# Fitting a minibinder to a Lar family protein

How can one small protein complement a surface where carboxylates lie beside aromatic and aliphatic side chains? Covering nonpolar groups is generally favorable, but charged groups and loop backbone need new partners when they lose their water. This problem was posed by a site on a Lar family restriction alleviation protein from Hyphomicrobiales.

Target sequence: MLNRYHAGNCPFCRQGRLFLFRNGTTEDIYAHCEECEWGYLTPQEIEQTSGFLTLLEDFEADYATLEEISRSVWANYTLAKADDKSGNP

Starting minibinder, 89 residues: NLEALKNSPAGKAARAKRIFVRKSDFAERKIARLREYVKEGRIDDAQLNVDSSVIVMQKILGTKTPSKRVRKKAIAELRSILKAAKAAQ

A model of the two together, with the target as the first chain:
């Protein structure tokens, strides 16, 4: 069973949720908007709307596990769990 | 030996294809989302959808995917749908 964690709504497009992923190359845990593909390496980047466009990057990513999140800059950030497969785009 | 598989020619080709698909599908996904907002009467969300999508498509300009012609057509379609929706308010 895959649990997906998100950091609320994307500040850039306000259209999508920010799901947490692990970058397979750098091992950074980052937030990735499901709608506009904007990414944020830290909570501060969300607050400042200063992320990066993941469509310009060349790396693999997987949904971050709770253990990986707990060891990252996101450990104390307010997250929600998305275990509903109802297709919120 | 997953890292070796990821860095093999086949692994790199699979990654490139996934990135290509994400860029190629972006415009269609955003047009579909825009039509949903318009159908629901959510004009402020429709505006945000268009504004953010145009910025994203302009930023991927140098990647050749999607082509300049496809991108310009998509931007024009987004703007046309929004304009018609505002006129109907």
């Amino acid at each position: 069973m895959l649990n997906r964690y998100h950091a609320g709504n994307c500040p850039f497009c306000r259209q999508g949720r920010l799901f947490l992923f692990r970058n397979g190359t750098t091992e950074d845990i980052y937030a990735h908007c499901e709608e506009c593909e904007w990414g944020y390496l830290t909570p501060q980047e969300i607050e400042q709307t200063s992320g990066f466009l993941t469509l310009l990057e060349d790396f693999e990513a997987d949904y971050a596990t709770l253990e990986e999140i707990s060891r990252s800059v996101w450990a104390n950030y307010t997250l929600a769990k998305a275990d509903d497969k109802s297709g919120n785009p | 030996n997953l890292e070796a598989l990821k860095n093999s020619p086949a692994g790199k080709a699979a990654r490139a294809k996934r990135i290509f698909v994400r860029k190629s599908d972006f415009a269609e996904r955003k047009i579909a989302r825009l039509r949903e907002y318009v159908k629901e009467g959510r004009i402020d969300d429709a505006q945000l959808n268009v504004d953010s999508s145009v910025i994203v498509m302009q930023k991927i300009l140098g990647t050749k995917t999607p082509s300049k012609r496809v991108r310009k057509k998509a931007i024009a379609e987004l703007r046309s749908i929004l304009k018609a929706a505002k006129a109907a308010q």

Nothing was tested at the bench; all structures and effects on binding were computed. Each mutant was made from, and compared with, the incumbent, the best design so far.

## Y37L, D45P and K59R

Binder Tyr37, in helix 2, rested against target Gln15. In helix 3, Asp45 grazed the same glutamine, and Lys59 lay on target Trp38 and Leu53. The mutant ranked far worse. It could not be placed reliably on the target, so contacts offered no explanation.

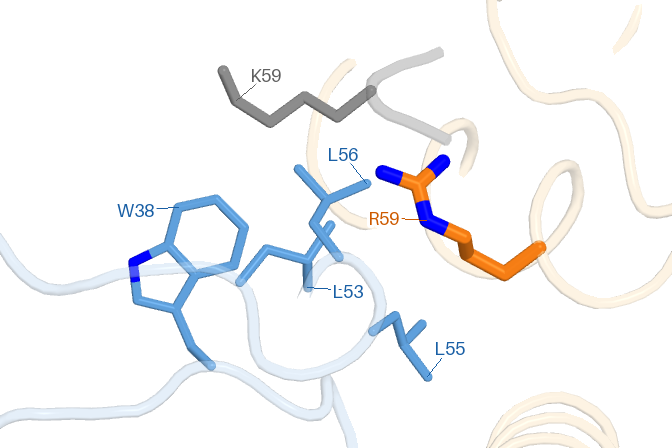
K59R laid onto the earlier pose, with the old side chain gray, the new one orange, and target Trp38, Leu53, Leu55 and Leu56 blue. Here and below, any dashes link polar atoms that lie close in one sampled model; the text follows the consensus of the predictions, so the two can differ.

## R15D, F26L and R33L

Along binder helix 2, Arg15 and Arg33 formed salt bridges with target Asp58 and Glu35, while Phe26 covered target Cys36 and Glu37. The modelled interaction became much weaker, and no dependable pose emerged. Removing two cations and adding a carboxylate plausibly suited this acidic surface badly, though losing the ring may also have mattered.

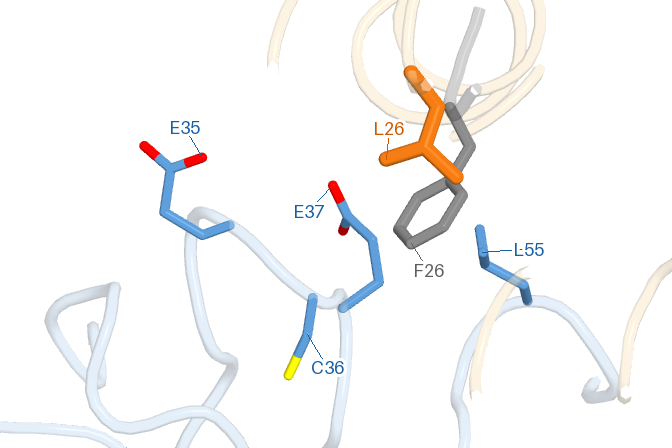
F26L beside target Glu35, Cys36, Glu37 and Leu55.

## K23H

Lys23, in binder helix 2, leaned on target Leu55. Histidine made a better predicted binder, which became the incumbent. The ring kept the packing and hydrogen-bonded to that leucine's backbone, probably explaining the gain. Elsewhere, binder Arg22 and Arg29 gained bonds to the target backbone, while Arg18 lost its salt bridge to target Glu60.

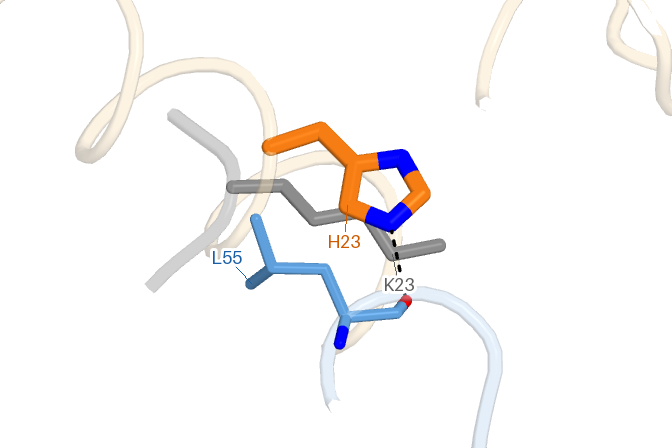
K23H next to target Leu55.

## N49Y and I60Y

In binder helix 3, Asn49 brushed target Gln15, and Ile60 lightly touched target Leu55 and Leu56. The pair was predicted to diminish binding sharply. Two bulky rings may have crowded the interface, but there was no trustworthy pose to confirm it.

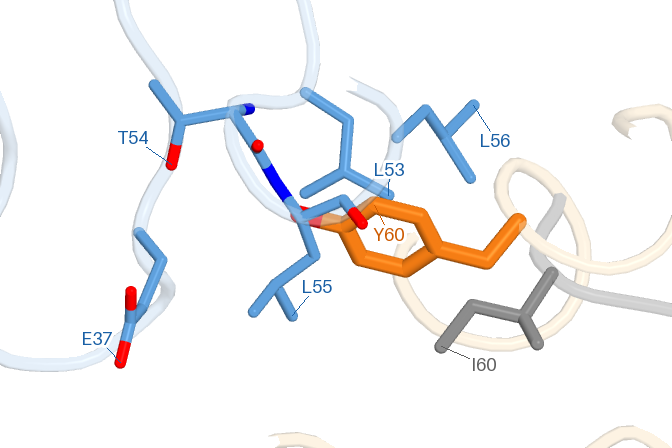
I60Y laid onto the earlier pose, with target Glu37, Leu53, Thr54, Leu55 and Leu56.

## N49H and T65A

Binder Asn49 scarcely reached target Gln15, and Thr65, in a binder loop, had no lasting contact. The ranking hardly moved, so the incumbent stayed. His49 hydrogen-bonded to the glutamine, a gain perhaps offset by contacts lost at binder Arg29 and Val56.

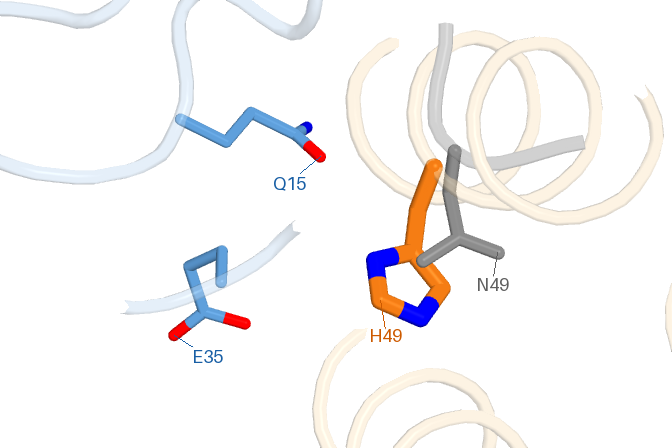
N49H with target Gln15 and Glu35.

## R18E, S52N and I55V

Binder Arg18 skimmed target Asp58. In helix 3, Ser52 and Ile55 met target Phe12, the serine also touching Cys13. Predicted binding was about the same. Asn52 bonded to the backbone of target Cys13 and Val55 kept its packing, while Glu18 approached the like charge of target Glu60. These effects may have cancelled.

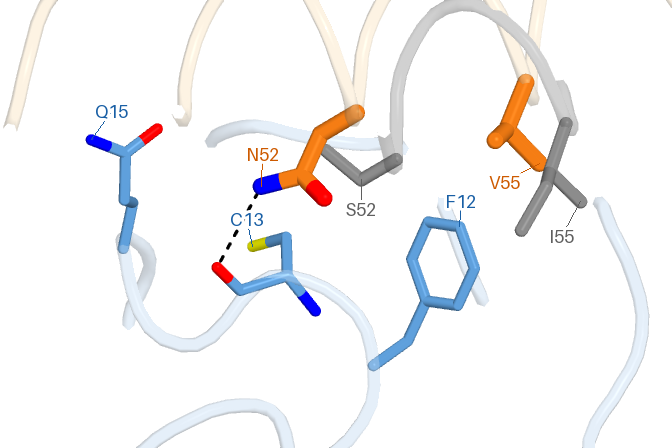
S52N and I55V near target Phe12, Cys13 and Gln15.

## R29K, L48Y and S52M

Arg29, in binder helix 2, paired with target Glu37 and bonded to the Glu35 backbone. In helix 3, Leu48 lay against target Arg14 and Gln15, and Ser52 against target Phe12 and Cys13. This mutant was a poorer predicted binder. Lys29 kept the salt bridge, Tyr48 added hydrogen bonds and Met52 kept its partners. However, binder Ile55 left target Phe12, and binder Val56 and Lys59 left target Trp38, suggesting that the added bulk disturbed neighboring packing.

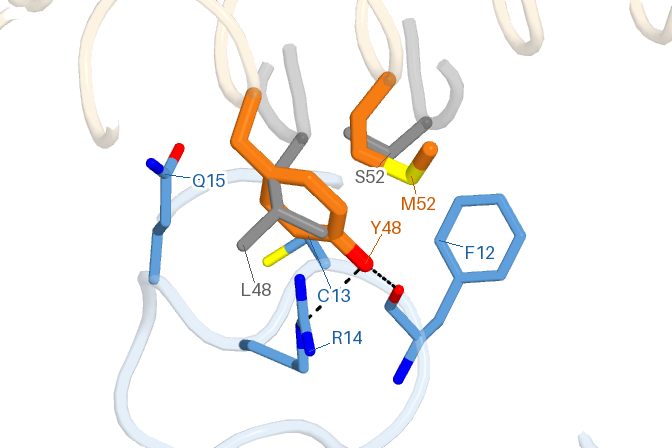
L48Y and S52M with target Phe12, Cys13, Arg14 and Gln15.

## D45G, L48G and V56M

The backbone of binder Asp45 bonded to target Gln15, which Leu48 also touched, and binder Val56 sat on target Trp38 and Leu53. A much weaker binder was predicted. Both glycines barely reached the glutamine, although Met56 added contact with target Phe12. The lost contacts and glycine's tendency to loosen helices were likely contributors.

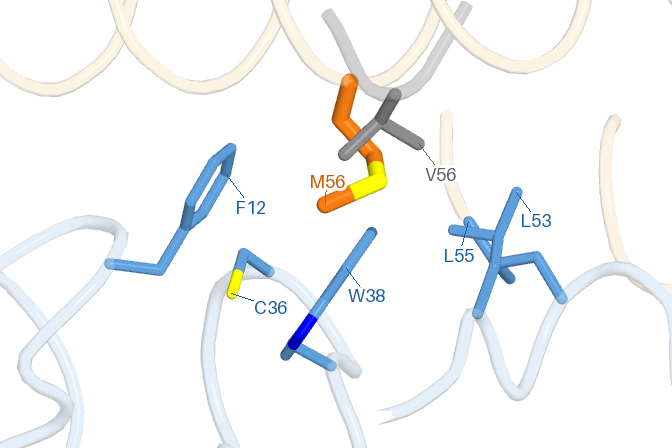
V56M among target Phe12, Cys36, Trp38, Leu53 and Leu55.

## R29H and K30R

Binder Arg29 and Lys30 made salt bridges to target Glu37 and Glu35, respectively. The mutant ranked about level with the incumbent. His29 gave up its bridge but hydrogen-bonded to target Glu35, while Arg30 kept its own and reached target Gln15, possibly compensating.

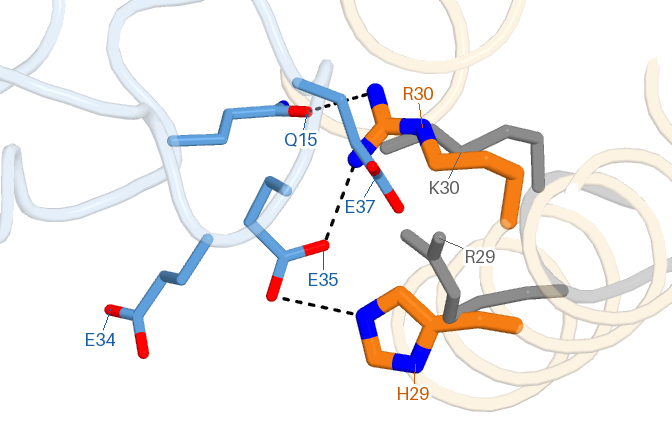
R29H and K30R facing target Gln15, Glu34, Glu35 and Glu37.

## A13K and L48Q

Ala13, in binder helix 2, had no steady partner, whereas Leu48 touched target Arg14 and Gln15. The modelled interaction grew stronger, and both substitutions were carried forward. Gln48 packed against target Cys13 and Gln15 and bonded to the cysteine's backbone. Lys13 made no lasting contact but might have attracted the acidic target from a distance. Either could have been responsible.

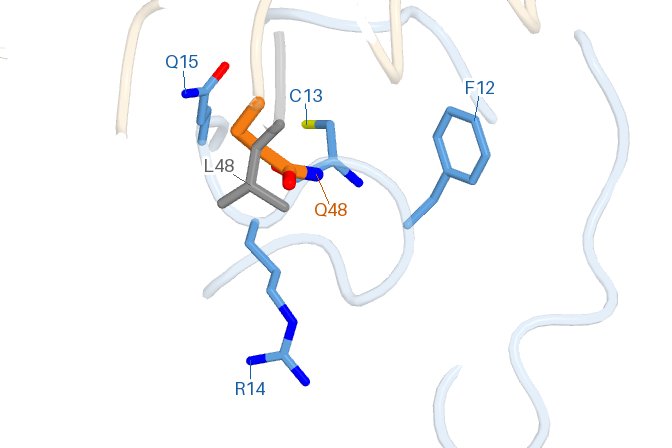
L48Q beside target Phe12, Cys13, Arg14 and Gln15.

## Q48L, V56T and R71L

Binder Gln48 held the backbone of target Cys13, Val56 now touched only target Leu53, and Arg71, in helix 4, lay outside the interface. Together the substitutions were predicted to boost binding, giving a new incumbent. The restored Leu48 gave up the backbone bond. Thr56 kept its packing and hydrogen-bonded to target Trp38, while binder Arg29 gained a salt bridge to target Glu35. Threonine offers a hydroxyl within roughly valine's shape, a plausible advantage that this mutant did not isolate.

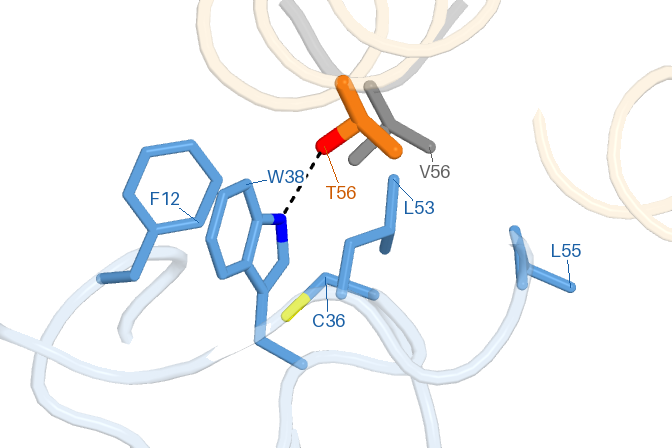
V56T with target Phe12, Cys36, Trp38, Leu53 and Leu55.

## R22L, R29Y and L48Y

Binder Arg22 bonded to the target backbone at Thr54 and Glu57, Arg29 bridged target Glu35 and Glu37, and Leu48 covered target Cys13 and Gln15. Predicted binding fell steeply. Leu22 merely packed against target Leu55, while Tyr29 and Tyr48 hydrogen-bonded to target Glu35 and Arg14. These neutral side chains apparently could not replace the arginines' polar network.

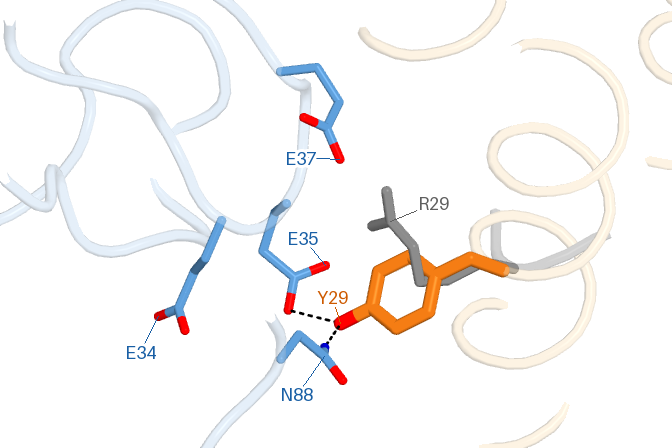
R29Y near target Glu34, Glu35, Glu37 and Asn88.

## R18A and R29P

Binder Arg18 now paired with target Asp58, and Arg29 engaged target Glu34, Glu35 and Glu37. The mutant ranked worse. Neither replacement held a steady contact. Lost charge pairing probably contributed, and proline may also have strained helix 2.

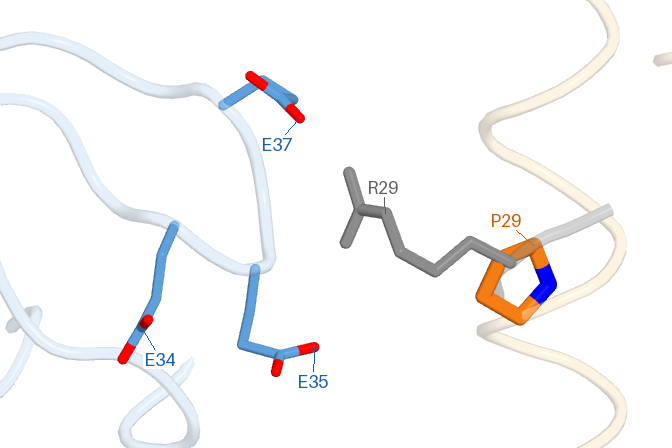
R29P opposite target Glu34, Glu35 and Glu37.

## F26I and I60Y

Binder Phe26 lay across target Cys36, Glu37 and Leu55, and Ile60 against target Leu53, Leu55 and Leu56. This mutant was expected to be a far weaker binder. Both replacements kept those partners, and Tyr60 even bonded to the backbone of target Leu55, so local contacts did not explain the result. Binder Arg22 and Arg29 lost bonds to the target backbone, hinting at a shifted fit.

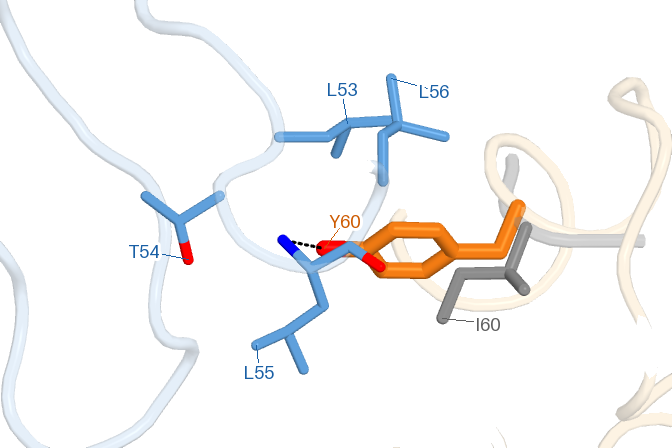
I60Y alongside target Leu53, Thr54, Leu55 and Leu56.

## K30I and K59F

Binder Lys30 formed a salt bridge with target Glu35, and Lys59 stretched over target Trp38, Leu53 and Leu56. The modelled interaction was essentially unchanged, and neither substitution was kept. Ile30 only grazed the glutamate, while Phe59 preserved the lysine's packing. Either the bridge was dispensable or the ring made up for it.

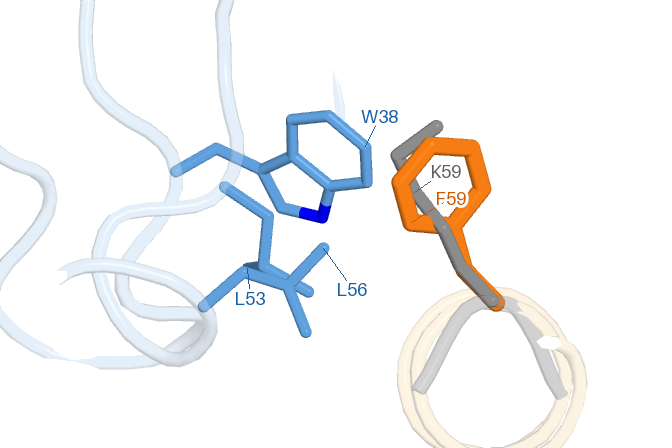
K59F with target Trp38, Leu53 and Leu56.

## Y37T

Binder Tyr37 rested on target Gln15. With threonine there, the design ranked about the same, and the incumbent remained. Thr37 had no steady partner, suggesting that the ring's contact had contributed little.

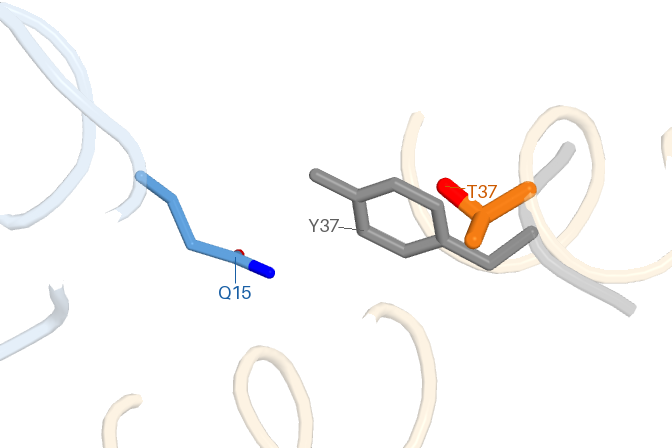
Y37T near target Gln15.

## K30Q, N49F and T56V

Binder Lys30 paired with target Glu35, Asn49 brushed target Gln15, and Thr56 bonded to target Trp38. The result was a much poorer predicted binder. Gln30 lost the salt bridge, Phe49 settled against target Gln15, and Val56 lacked the hydrogen bond. Binder Arg29 also lost its bridge to target Glu35. The combined polar losses seemed the likeliest cause.

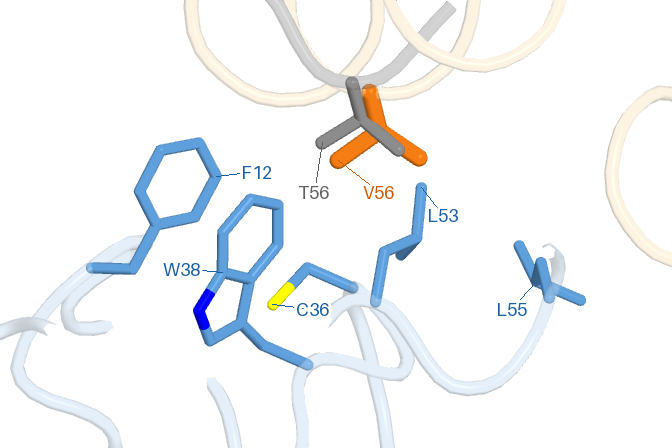
T56V among target Phe12, Cys36, Trp38, Leu53 and Leu55.

## The design with A13K, K23H, V56T and R71L

The best design carried these four substitutions and ranked far better than the start, with a confidently predicted interface.

Final sequence: NLEALKNSPAGKKARAKRIFVRHSDFAERKIARLREYVKEGRIDDAQLNVDSSVITMQKILGTKTPSKRVLKKAIAELRSILKAAKAAQ

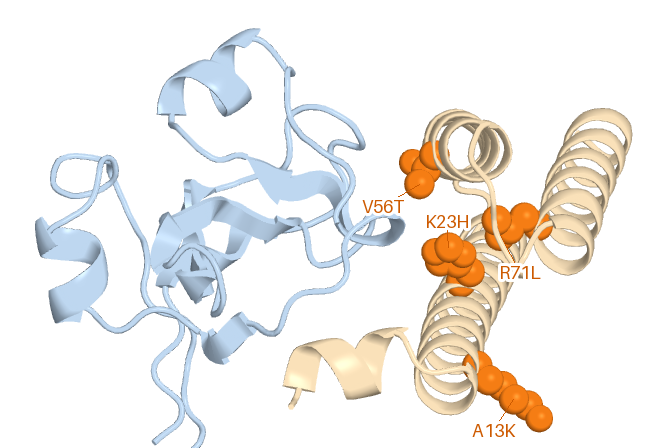
The final complex, with the target pale blue, the binder pale orange, and side chains that differ from the start as orange spheres.

## What this target wants

On binder helix 2, the predictions favored cations facing the target's acids: Arg15 and Arg18 toward Asp58, and Arg29, Lys30 and Arg33 around Glu35. They also favored side chains that could hydrogen-bond to target backbone, as Arg22 and His23 did beside the packing ring of Phe26. Only His23 had its benefit isolated.

On binder helix 3, they favored modestly sized packing residues: leucine or glutamine at 48, isoleucine at 60, and at 56 a threonine able to bond to target Trp38. Binder position 37 tolerated threonine, and 59 accepted phenylalanine alongside K30I.

The changes to avoid, all judged in combination, were removing several arginines, placing glycine or proline in the interface helices, replacing Phe26 with an aliphatic residue, and putting tyrosine at 48 or 60. A new hydrogen bond did not by itself ensure better predicted binding.